The target is the arsenate-mycothiol transferase ArsC1 from Mycobacteriales: MSTPSVLFVCVKNGGKSQMAAGLMRAAAGDTVTVHSAGIKPGTAVNALSAESLLEVGVDITSETPKPVDPQLVRDVDVVVTLGREAHVDEVPGTTFENWDTDEPSERGIDGIERMRLVRDDIAARVADLAIRLTRQHQEIR

The starting design is a 64-residue minibinder: QEYSEEFYKKGMKLYLENPKEFEKFLKKNFSTLSEQYLFAFKMVQAALGPGGLSKEFREILLKQ

The site is mostly helical. The target offers a nonpolar surface around Leu23, Ala27, Ala123, Ala127 and Ile131, bordered by the acidic Asp120, Asp121 and Asp128 and the basic Arg135. The binder lays its third helix along this surface, with support from its first and fourth. All structures and outcomes here are computed, and none has been tested experimentally. Each variant is built on and compared with the incumbent, the best design so far, which is initially the starting design.

The predicted binding call for M12L/Y37E/Q45F is a large loss. No reliable pose emerges, so only the old contacts can guide us. Binder Tyr37 lies against the target's Asp120, Asp121 and Ala124, where a glutamate would probably be repelled. Phenylalanine also cannot make Gln45's hydrogen bond to the backbone of target Ala26.

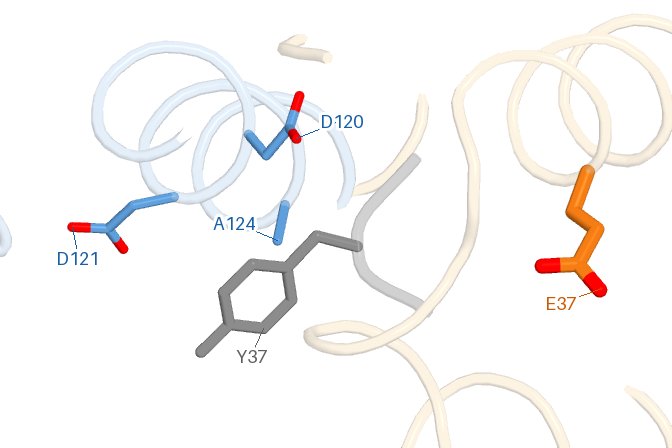
Y37E overlaid on the incumbent's pose near target Asp120, Asp121 and Ala124, with the old side chain gray, the new one orange and target residues blue. Here and below, any dashes link polar atoms that lie close in one sampled model; the text follows the consensus of the predictions, so the two can differ.

Adding F41E/V44N/R58Y to the binder is expected to make binding much weaker. The complex cannot be placed with confidence. Binder Phe41 covers the target's Leu23, Ala27 and Ala123, while Val44 covers Ala127 and Ile131. Burying charged or polar groups there would mean shedding water with little in return, a plausible cause.

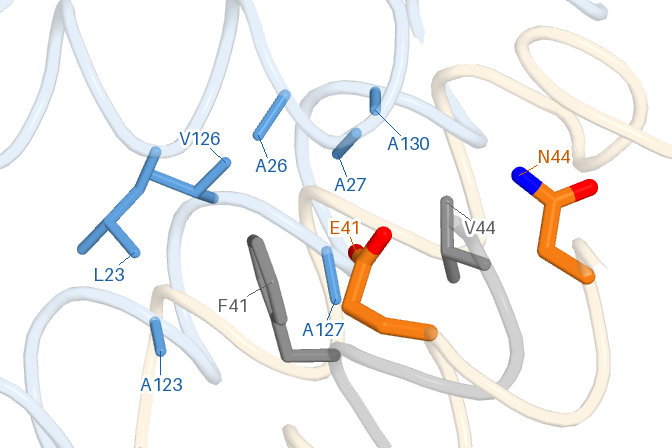
F41E and V44N overlaid on the incumbent's pose near target Leu23, Ala27, Ala123 and Ala127.

Introducing L38A/V44F/I60L is predicted to lower binding sharply. Again the pose is uncertain. Alanine shortens the binder side chain resting on target Asp120, and phenylalanine may be too bulky where Val44 meets target Ala127 and Ile131. Binder Ile60 has no consistent contact to lose.

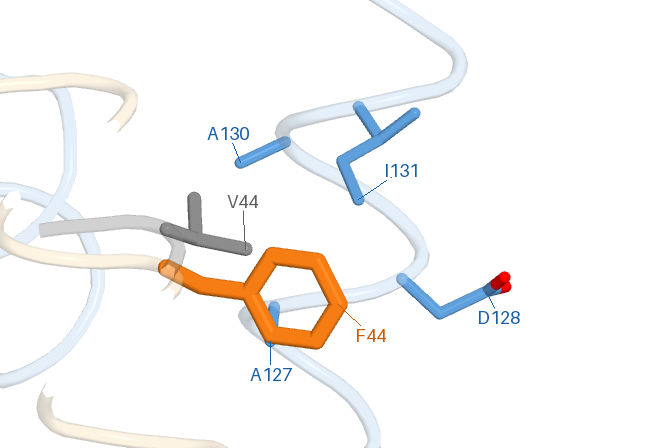
V44F overlaid on the incumbent's pose near target Ala127 and Ile131.

For S34R/L61V/L62F, the computed call is a loss. Binder Arg34 trades serine's hydrogen bond with target Asp120 for a salt bridge, but approaches the like-charged Arg119 of the target. Val61 lacks leucine's backbone hydrogen bond to target Arg135, and binder Leu38 leaves Asp120. These costs may outweigh the salt bridge and Phe62's new contact with target Gln138.

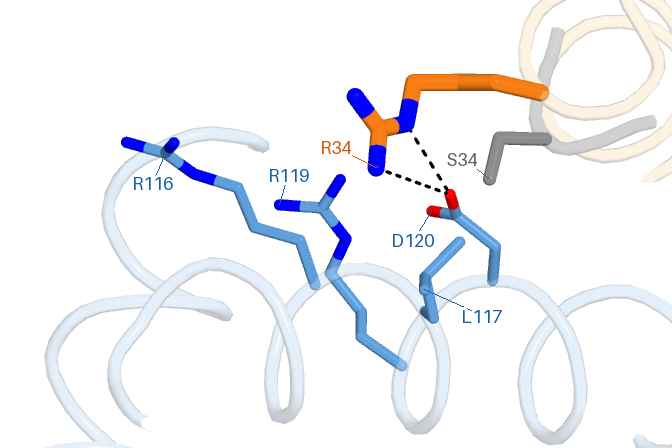
S34R beside target Arg116, Leu117, Arg119 and Asp120.

With L38V/L48A/L62I, binding is expected to be much weaker. No dependable pose is found. Binder Leu48 spans the target's Ala28 and Thr134, a reach that alanine probably lacks. The other replacements alter leucines that rest on target Asp120 and Thr134, so the cost may be shared.

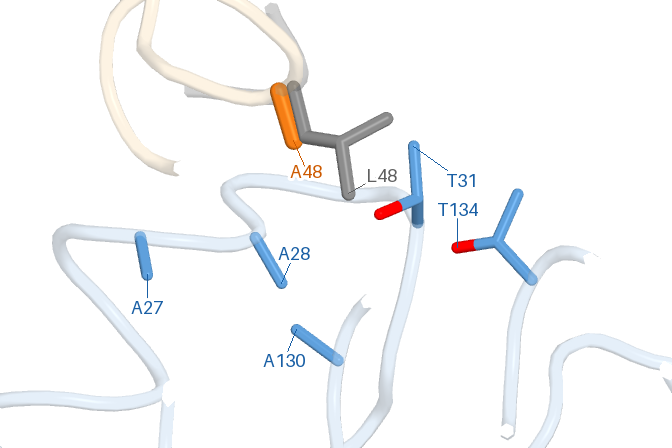
L48A near target Ala27, Ala28 and Thr134.

Introducing Y15I/Y37N/L61E is predicted to lower binding greatly. The arrangement of the complex is unresolved. Isoleucine cannot make binder Tyr15's hydrogen bond to target Asp128, glutamate puts a charge where Leu61 meets target Ile131, and asparagine replaces the ring by target Asp120. Their individual effects cannot be separated.

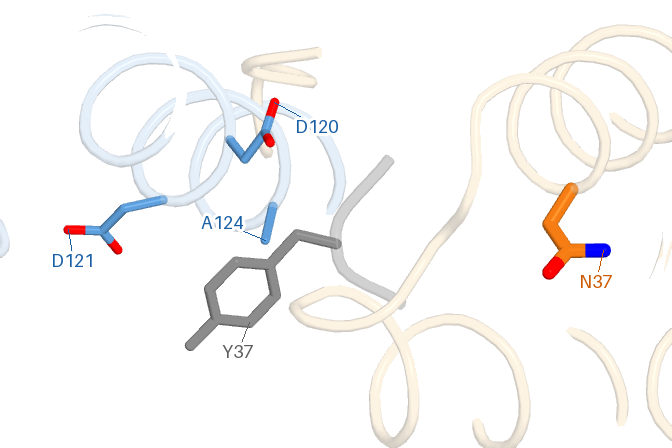
Y37N overlaid on the incumbent's pose near target Asp120, Asp121 and Ala124.

The modelled call for Y37I/R58Y/L62I is a large loss. Binder Ile37 keeps target Asp120 and Ala124 but not Asp121, Ile62 shifts from target Thr134 to Gln138, and Tyr58 only grazes Thr134. Binder Ser34 and Leu38 both stop packing against Asp120, which suggests that this end of the helix loosens, despite new contacts from binder Met12 and Leu48.

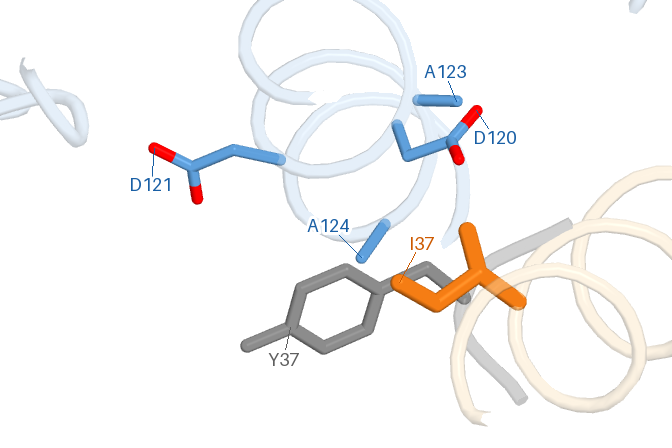
Y37I beside target Asp120, Asp121 and Ala124.

Adding Y37F/F41Y/L61K is expected to weaken binding. Binder Phe37 preserves tyrosine's contacts, and Tyr41 keeps its packing while adding a hydrogen bond to the backbone of target Leu23. Lys61, however, loses target Ile131 and the backbone bond to Arg135. A positive charge beside that arginine is the likeliest liability.

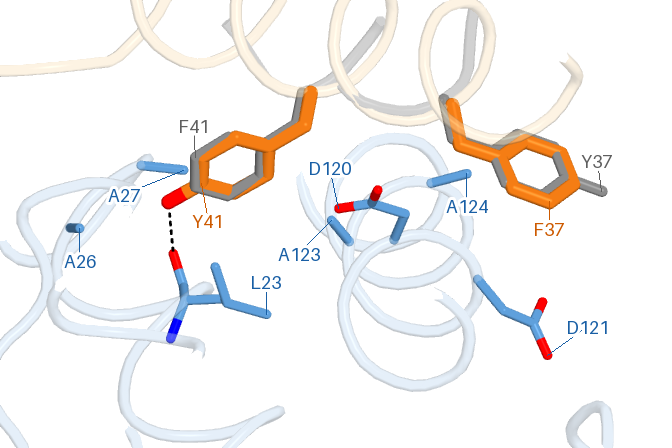
F41Y and Y37F beside target Leu23, Ala27, Asp120, Asp121 and Ala124.

Introducing M12A/L48V/L61F is predicted to lower binding steeply. No trustworthy pose results. Binder Met12 only brushes target Ile131, so the two leucines are stronger suspects. Valine may fall short of target Ala28 and Thr134, and a rigid ring may fit poorly against Ile131 and Arg135.

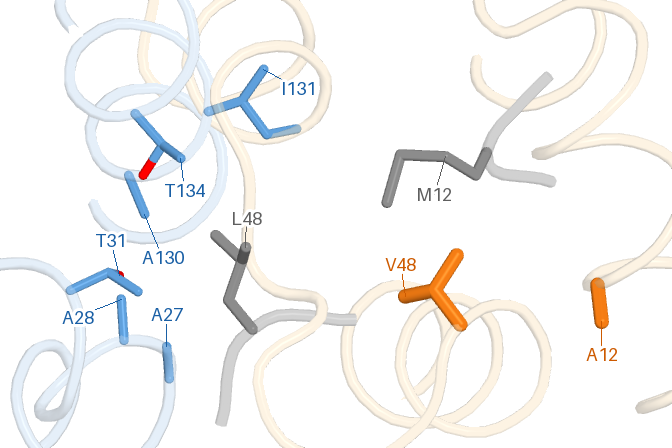
L48V and M12A overlaid on the incumbent's pose near target Ala28, Ile131 and Thr134.

The predicted call for L16D/S34P/Q45R is a large loss. The binder's placement is uncertain. Aspartate removes Leu16's nonpolar contact with target Arg135, proline removes Ser34's hydroxyl from beside target Asp120, and arginine brings a long, charged chain against target Ala26 and Ala27. Any of these could contribute.

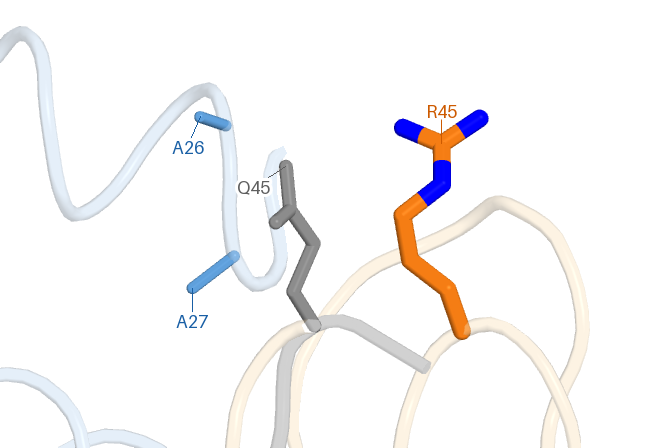
Q45R overlaid on the incumbent's pose near target Ala26 and Ala27.

Adding Y37F/A40E/L48M is expected to make binding far weaker. There is no reliable pose to inspect. Since binder Phe37 keeps its contacts in an earlier variant, suspicion falls on Glu40, a charge near target Ala127 and Asp128, and on Met48, which is more flexible than leucine.

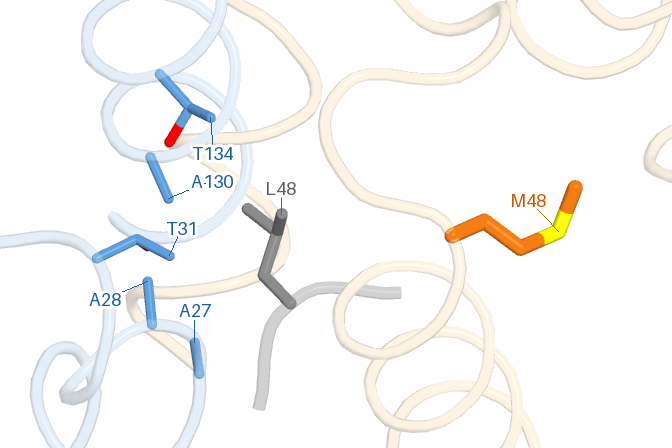
L48M overlaid on the incumbent's pose near target Ala28 and Thr134.

Introducing Y37W/A40G/L48V is predicted to lower binding severely. The pose is again unresolved. Tryptophan adds bulk by target Asp120, glycine tends to destabilize helices, and valine shortens the binder's reach toward target Ala28 and Thr134.

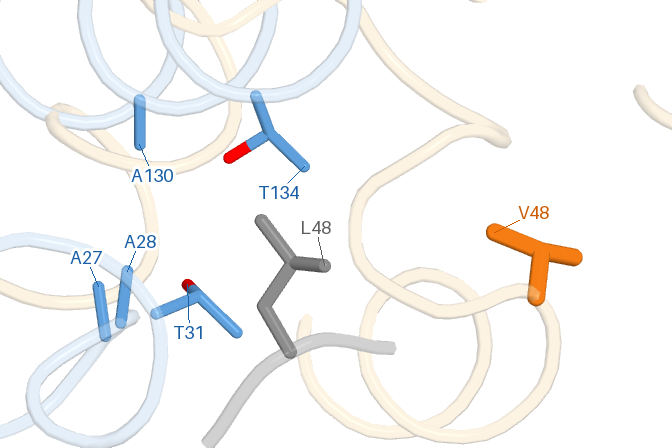
L48V overlaid on the incumbent's pose near target Ala28, Thr31 and Thr134.

For L38I/A40F/Q64L, the computed call is essentially no change. Binder Ile38 still rests on target Asp120, and Leu64 retains the bond to target Arg135, which uses the binder's backbone. Phe40 spreads across target Ala124, Ala127 and Asp128, which alanine hardly reaches. The contacts do not explain why this brings no net benefit, and the incumbent stays.

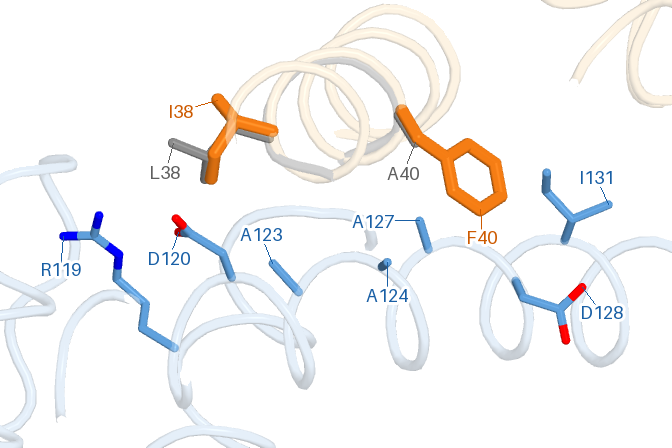
A40F and L38I beside target Asp120, Ala124, Ala127 and Asp128.

Adding Y15K/F41Y/K63N is expected to make binding tighter. Binder Lys15 turns a hydrogen bond with target Asp128 into a salt bridge and still lies against Ile131. Tyr41 bonds to the backbone of target Leu23 and extends its packing to Val126, while Asn63 makes no lasting contact. Charge pairing and a satisfied hydroxyl plausibly help, though neither is isolated, and F41Y also appears in a losing variant. This design becomes the incumbent, carrying all three replacements forward.

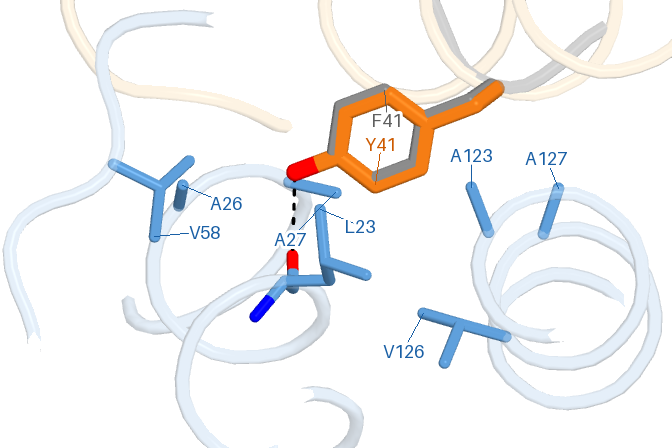
F41Y beside target Leu23, Ala27, Ala123 and Val126.

Introducing L16Q/Y41F/L48P is predicted to lower binding drastically. No convincing pose remains. Phenylalanine gives up the bond to target Leu23, but the starting design docks without it. Likelier causes are proline disrupting the binder's helix beside target Ala28, or glutamine weakening the nonpolar contact with target Arg135.

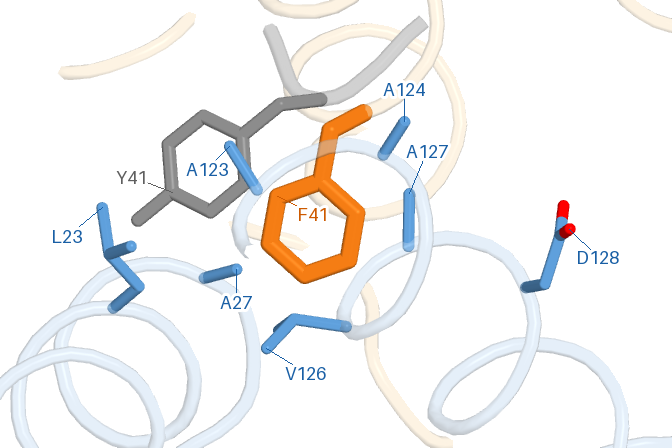
Y41F overlaid on the incumbent's pose near target Leu23, Ala27, Ala123 and Val126.

The predicted call for S31P/Y37N/F57L is a gain. Binder Asn37 keeps target Asp120 and Ala124 and lets go of Asp121, while Pro31 and Leu57 have no consistent target contact. The contacts do not explain the gain. A small, neutral amide may suit this acidic edge, but Y37N also occurs in an earlier loss, and the other replacements could act through the binder's own fold. This variant becomes the incumbent.

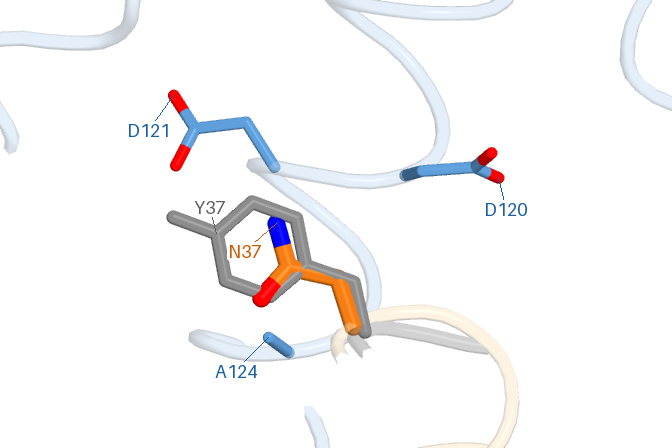
Y37N beside target Asp120, Asp121 and Ala124.

The best design overall is Y15K/S31P/Y37N/F41Y/F57L/K63N, predicted to bind better than the start and with a confidently modelled interface: QEYSEEFYKKGMKLKLENPKEFEKFLKKNFPTLSEQNLFAYKMVQAALGPGGLSKELREILLNQ

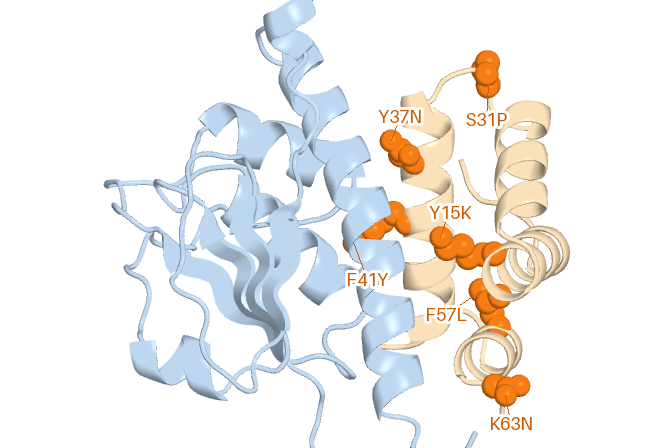
The final complex, with the target pale blue, the binder pale orange and side chains that differ from the start as orange spheres.

Because replacements always come in groups, the lessons about single positions are inferences. The predictions favor a nonpolar core on the binder: an aromatic ring at 41 over target Leu23, Ala27 and Ala123, ideally a tyrosine that reaches the Leu23 backbone, and a compact valine at 44 against Ala127 and Ile131. They also favor leucines at 16, 48, 61 and 62, facing the target's Ala28, Ile131, Thr134 and Arg135. Every variant that replaces Val44 or one of these leucines fares worse.

Around that core, the predictions favor binder Lys15 paired with target Asp128, Ser34 hydrogen-bonded to Asp120, leucine or isoleucine at 38, and Gln45 and Gly49 beside target Ala27. Position 37 accommodates tyrosine or asparagine, depending on the rest of the design. They argue against charges in the core, shorter side chains or proline at 48, acids facing the target's aspartates, and positive charges next to its Arg119 or Arg135.